Student: The target is an elongation factor EFG domain-containing protein, with this sequence: MVSACVSRCMLKALKLAGGQLLEPLMSLEITLGEEHLSPVLADLAQRRGAIHDVQTRHDNKVVLASVPLAEMMGYSTVLRTLTSGNGTFSLQLSSYEAMSSQDQNTLLRKMGGLA

The starting antibody Fv, numbered sequentially along each chain, is: VH: QVQLQQSGPGLVKPSGTLSLTCAVSGASVSSSVWWSWVRQSPGRGLEWIGGILSNILTDYSPSLKSRVTMSVDQPKNQFSLHLTSVTAADTAVYYCARFTGYLDYWGQGTLVTVSS VL: DIQLTQSPSSLSVSVGDRVTITCRASQAIMNYLAWYQQKPGKAPKLLLYAASNLQSGVPSRFSGSGSGTDFTLTISSLQPEDFATYYCQHTLPPPFFGGGTKVEIK

Tutor: All structures and effects on binding here are computed predictions, not measurements.

Student: What does light Y32R do in the first round?

Tutor: It is expected to be a much weaker binder. Light Y32, in CDR-L1, hydrogen-bonds to target D43 and rests against D43, Q46 and L82. Arginine might seem a natural partner for aspartate, yet the variant has no reliable placement on the target. The flat ring probably supplies a fit that a flexible, charged chain cannot.

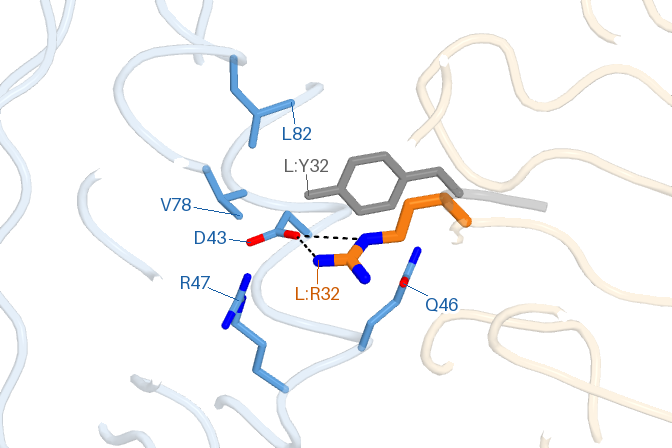
Light Y32R is shown by target D43, Q46 and L82, with the old side chain gray, the new one orange and the target's residues blue. Throughout, dashed lines are the polar contacts of just the one model drawn; some don't hold up in repeat predictions, and the text doesn't count them.

Student: What about heavy S32T + G101D + Y102I?

Tutor: The modelled interaction gets much weaker, and the docking becomes uncertain. In the incumbent, heavy S32 in CDR-H1 touches target A50 and hydrogen-bonds to the backbone of I51. In CDR-H3, G101 grazes target A42, A45 and Q46, while Y102 leans on Q46. Crowding at the glycine or losing the ring could hurt, but the effects cannot be separated.

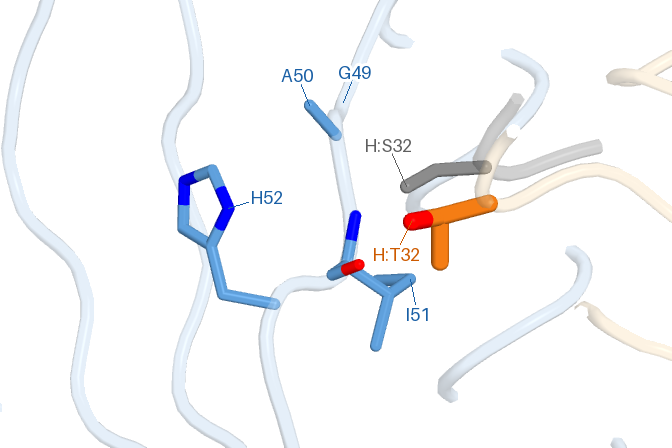
Heavy S32T is overlaid on the earlier pose, near target A50 and I51.

Student: And heavy S32P + heavy I56L + light T91I?

Tutor: That is also expected to be a far weaker binder. Heavy P32 touches target I51 but lacks serine's hydrogen bond, and heavy L56 gives up isoleucine's hold on I51 and V54. Light I91 settles against target A42 and heavy W34 reaches S38, while light P93 loses both S38 and A42. The new contacts apparently do not repay the losses.

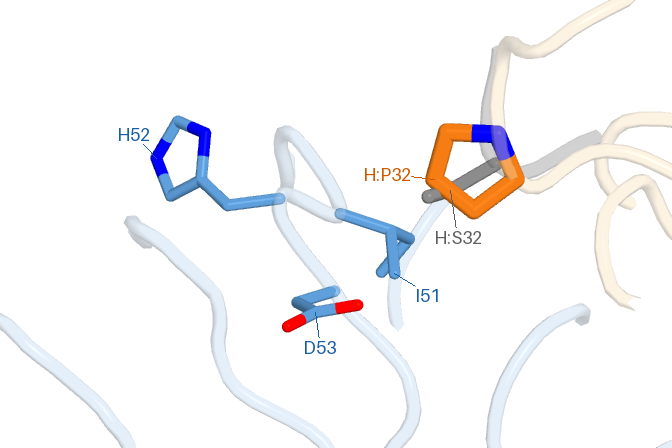
Heavy S32P appears by target I51, H52 and D53, with the old binder overlaid on the new pose.

Student: How does heavy S32R fare alone?

Tutor: The modelled interaction gets stronger. Arginine keeps the hydrogen bond to the target's I51 backbone, adds one to the H52 backbone, and lies against I51 instead of A50. Its reach and hydrogen-bond donors plausibly suit this exposed strand. Elsewhere, light L92 gains target P39 and heavy I56 leaves I51. This becomes the incumbent.

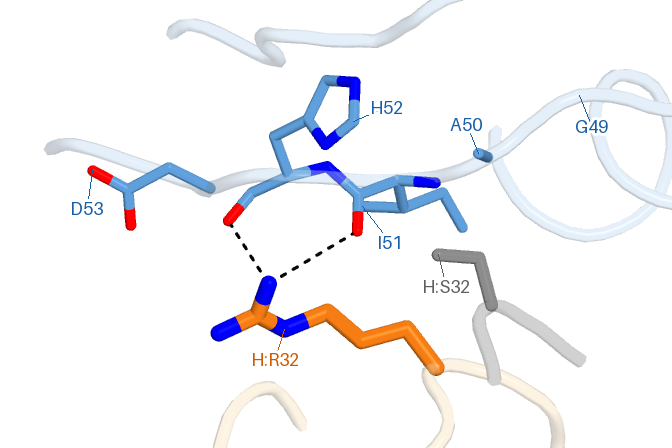
Heavy S32R is shown beside target residues G49 to D53.

Student: Next is heavy I56V + heavy F99N + light T91K.

Tutor: Expect a much weaker binder, with no dependable predicted arrangement. Heavy I56 was touching target V54, and heavy F99 covered A42. Both replacements remove nonpolar surface, while lysine puts a long, charged chain where light T91 only skims target A42 and Q46. Any of these could be responsible.

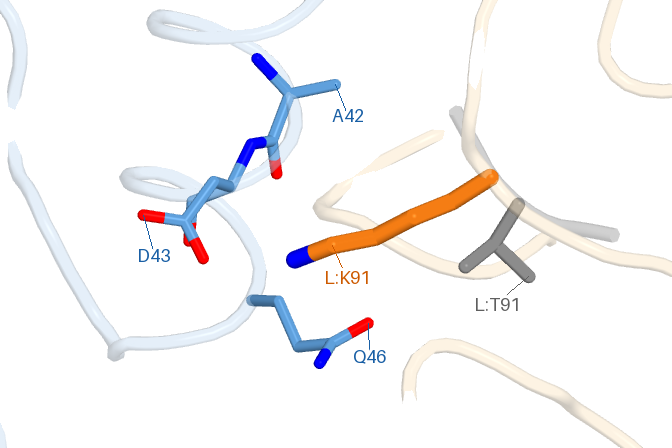
Light T91K is overlaid on the earlier pose, near target A42, D43 and Q46.

Student: What happens with heavy D59N + light Y49W + light P93F?

Tutor: This one is expected to be a stronger binder. Light F93, in CDR-L3, keeps proline's contacts with target S38 and A42 and extends to L41. Light W49, a framework residue, meets target Q46, whereas tyrosine only brushed Q102 and T106. Heavy N59 gives up aspartate's hydrogen bond to target S38.

The neighbours adjust too: heavy R32 picks up target A50, heavy L57 trades L37 for L41 and V54, heavy W34 leaves A42, and heavy I56 leaves V54. Larger rings may cover the target's helix better, though no single replacement can be credited. All three carry forward.

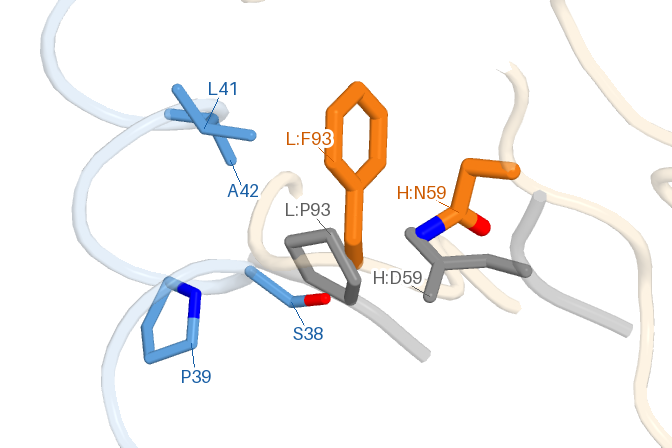
Light P93F and heavy D59N are shown with target S38, P39, L41 and A42.

Student: Then heavy G101V + light T91S + light L92I?

Tutor: The modelled interaction gets far weaker, leaving no trustworthy new contacts to inspect. Heavy G101 lies close to target A42, A45 and Q46, where a branched side chain may not fit. However, the variant also trims light T91 and reshapes light L92, which rested on target P39, so crowding is only one possible cause.

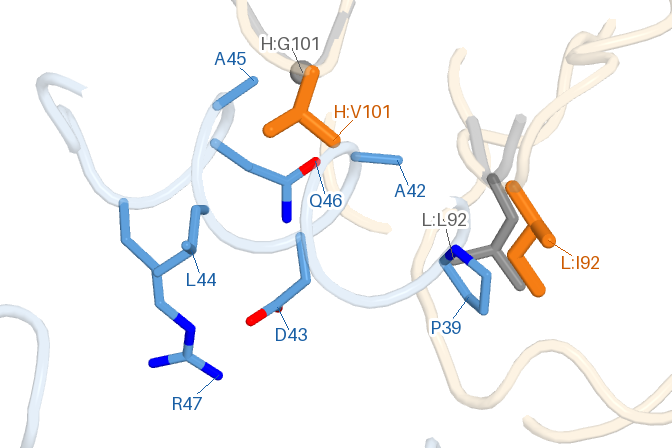
Heavy G101V and light L92I are overlaid on the earlier pose, along target P39 and A42 to R47.

Student: How about heavy L57F + light Y32R + light F93I?

Tutor: A much weaker binder is expected, and its position is unresolved. The incumbent has heavy L57 against target L41 and V54, light Y32 bonded to D43, and light F93 over S38, L41 and A42. Light Y32R was already damaging alone, so this says little about the other two.

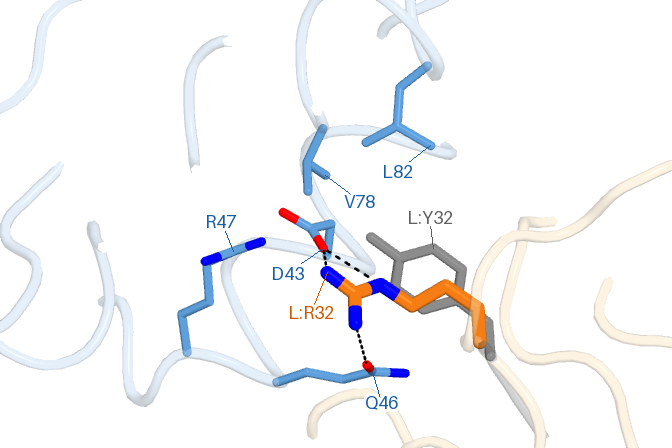
Light Y32R is shown among target D43, Q46, R47, V78 and L82.

Student: What comes of light Y32Q + T91I + F93L?

Tutor: Again the modelled interaction gets much weaker, without a settled binding geometry. Glutamine could in principle hydrogen-bond to target D43, but it lacks tyrosine's ring. Leucine offers less surface than phenylalanine to target S38, L41 and A42, and isoleucine adds bulk near A42 and Q46. Losing both rings is a plausible explanation.

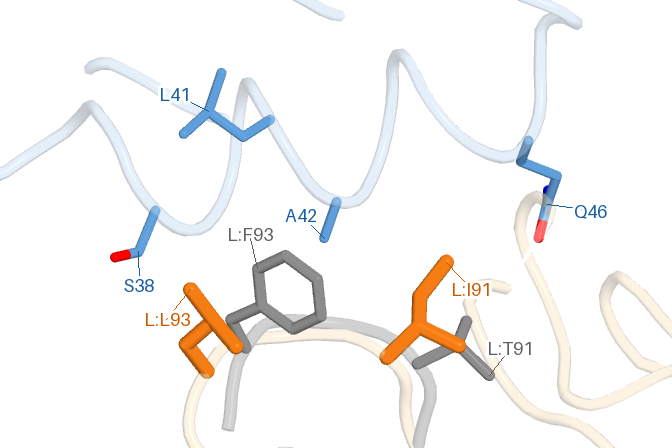
Light F93L and T91I are overlaid on the earlier pose, by target S38, L41, A42 and Q46.

Student: And heavy L53V + heavy G101I + light Y32N?

Tutor: It is expected to be a far weaker binder, with no clear docking. Valine shortens heavy L53, which touches target I51. Isoleucine adds bulk at heavy G101 beside the helix, and asparagine may be too short to reproduce light Y32's bond to target D43. The blame cannot be divided.

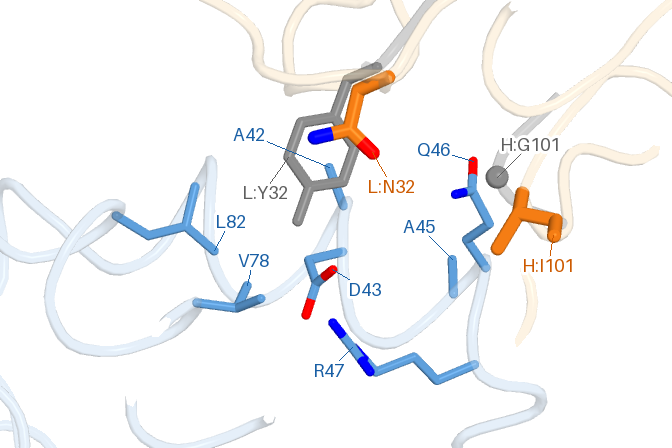
Light Y32N and heavy G101I are overlaid on the earlier pose, near target A42, D43, Q46 and L82.

Student: What does heavy R32Q + light Q55H + light L92Y give?

Tutor: The modelled interaction gets much weaker, and the placement is unreliable. Heavy R32 was touching target A50 and bonding to the I51 backbone, which a shorter, neutral glutamine may not manage. Light Q55 had only marginal contact with target Q102, while tyrosine at light 92 could crowd target P39. The contacts do not identify a cause.

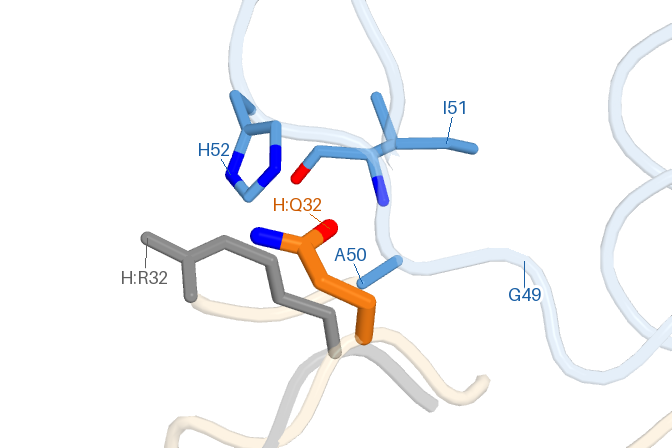
Heavy R32Q is overlaid on the earlier pose, beside target G49 to H52.

Student: What about just heavy W34F?

Tutor: That is expected to be a much weaker binder. Heavy W34, in CDR-H1, sits against target L41, and with phenylalanine no convincing complex emerges. Being aromatic is evidently not enough here. Tryptophan's larger double ring may fill the space or brace the neighbouring loops.

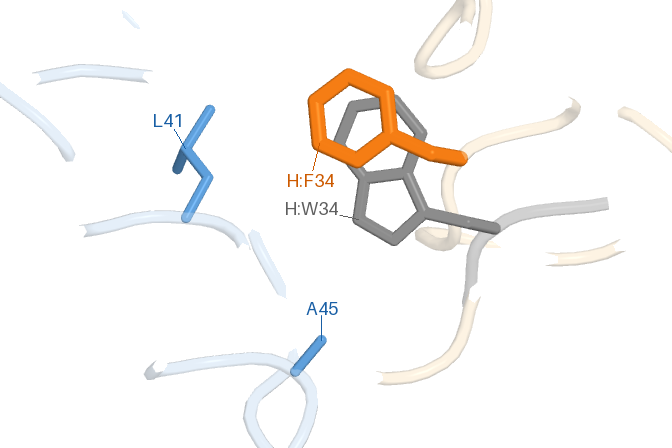
Heavy W34F is shown next to target L41 and A45.

Student: And heavy W34Y + heavy L57V + light W49A?

Tutor: The modelled interaction gets far weaker, and the binder's location is uncertain. Every replacement shrinks a contacting side chain: heavy W34 on target L41, heavy L57 on L41 and V54, and light W49 on Q46. The result agrees with a need for tryptophan at heavy 34, without isolating it.

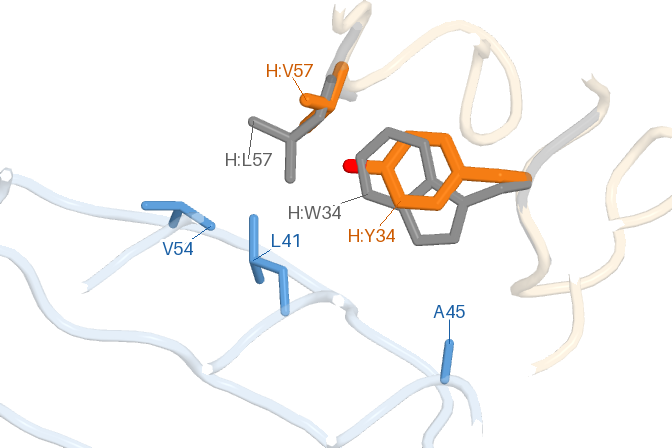
Heavy W34Y and L57V are overlaid on the earlier pose, near target L41, A45 and V54.

Student: How does heavy L57Y + heavy N59L + light P95L turn out?

Tutor: It is expected to be a stronger binder. In CDR-H2, heavy Y57 keeps target L41 and V54 and also reaches L37, spanning a nonpolar patch between helix and strand. Heavy L59 rests on target S38, which asparagine only grazed. Light 95 has no lasting target contact before or after.

Meanwhile heavy I56 gains target D53, heavy F99 gains A42, and the backbone of heavy G101 hydrogen-bonds to Q46, although light F93 loses L41. Fuller coverage from CDR-H2 is a likely explanation, but the gain belongs to the set, which becomes the incumbent.

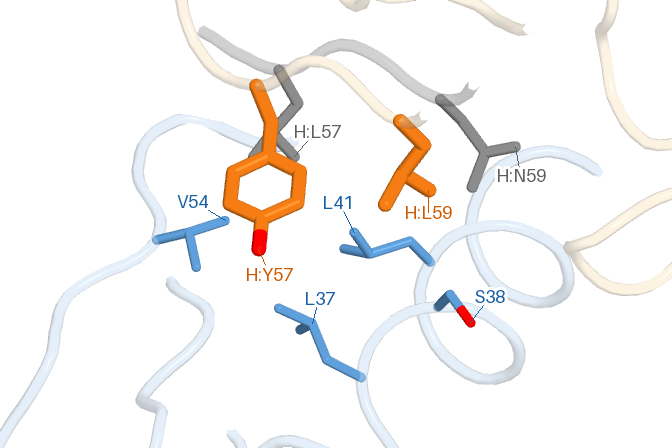
Heavy L57Y and N59L are shown with target L37, S38, L41 and V54.

Student: What is the effect of heavy R32H?

Tutor: The modelled interaction stays about the same. In this incumbent, arginine touches target A50 but no longer shows its backbone hydrogen bonds. Histidine keeps A50 and bonds to the I51 backbone, with no clear net benefit. Arginine is retained, though its length and charge seem dispensable here.

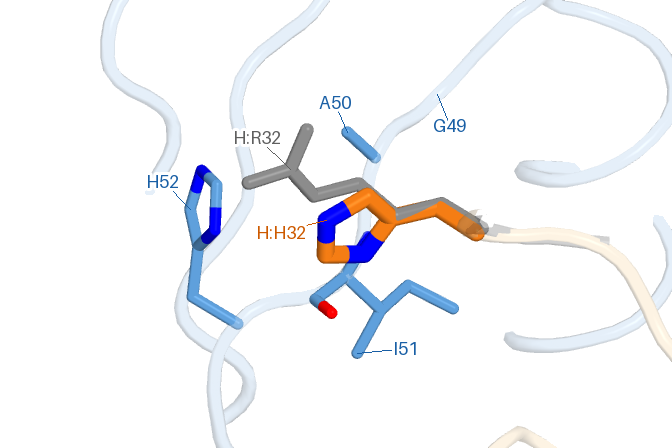
Heavy R32H is shown beside target G49, A50, I51 and H52.

Student: And heavy T100V + light L92H + light F93L?

Tutor: A far weaker binder is expected, with no secure placement. Light L92 had been lying against target P39, A42 and D43, while light F93 covered S38 and A42 and bonded to S38 through its backbone. A polar histidine and a smaller leucine may disturb that fit. Heavy T100 only skimmed target A45 and Q46, but losing its hydroxyl could matter too.

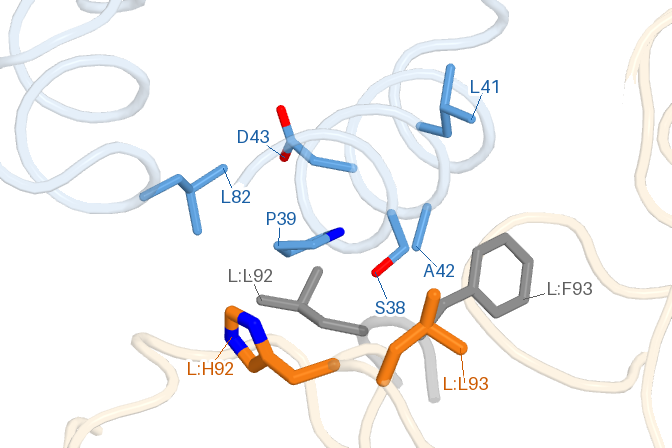
Light L92H and F93L are overlaid on the earlier pose, near target S38, P39, A42 and D43.

Student: Which design comes out best overall?

Tutor: The one from round fourteen, carrying heavy S32R + L57Y + N59L (originally D59) and light Y49W + P93F + P95L. It is expected to be a much stronger binder than the start, and its interface is predicted with confidence. Its sequence is: VH: QVQLQQSGPGLVKPSGTLSLTCAVSGASVSSRVWWSWVRQSPGRGLEWIGGILSNIYTLYSPSLKSRVTMSVDQPKNQFSLHLTSVTAADTAVYYCARFTGYLDYWGQGTLVTVSS VL: DIQLTQSPSSLSVSVGDRVTITCRASQAIMNYLAWYQQKPGKAPKLLLWAASNLQSGVPSRFSGSGSGTDFTLTISSLQPEDFATYYCQHTLFPLFFGGGTKVEIK

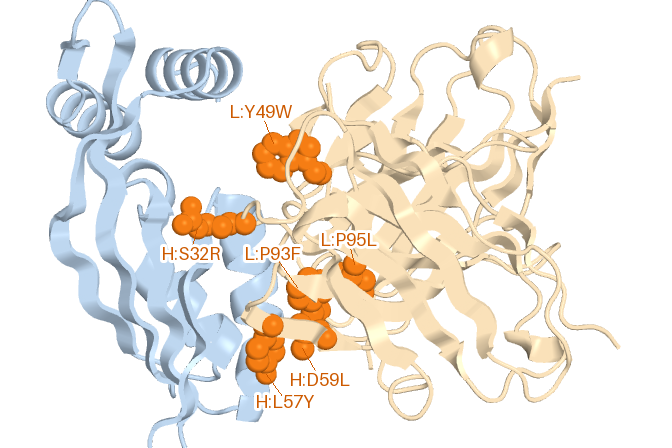
The whole final complex shows the target in pale blue, the binder in pale orange and the side chains that differ from the start as orange spheres.

Student: So what does this target want from a binder?

Tutor: The predictions favor broad aromatic and nonpolar coverage of the target helix from L37 to R47. The clearest preferences, from single replacements, are tryptophan at heavy 34 against target L41 and tyrosine at light 32, bonded to target D43. Beside the target's A50 and I51, heavy 32 does well with arginine or histidine, both able to bond to the strand's backbone.

Evidence from combined replacements supports heavy Y57 across target L37, L41 and V54, heavy L59 on S38, light F93 on S38 and A42, and light W49 on Q46. Retained residues complete the interface: heavy L53 and I56 along the strand, heavy F99 and Y102 and light L92 on the helix, and light M30 against target T81 and L82.

The predictions argue against shrinking the contacting rings or exchanging light Y32 for arginine just to pair charges. They also suggest keeping heavy G101 and light T91, although those were only ever replaced alongside other residues.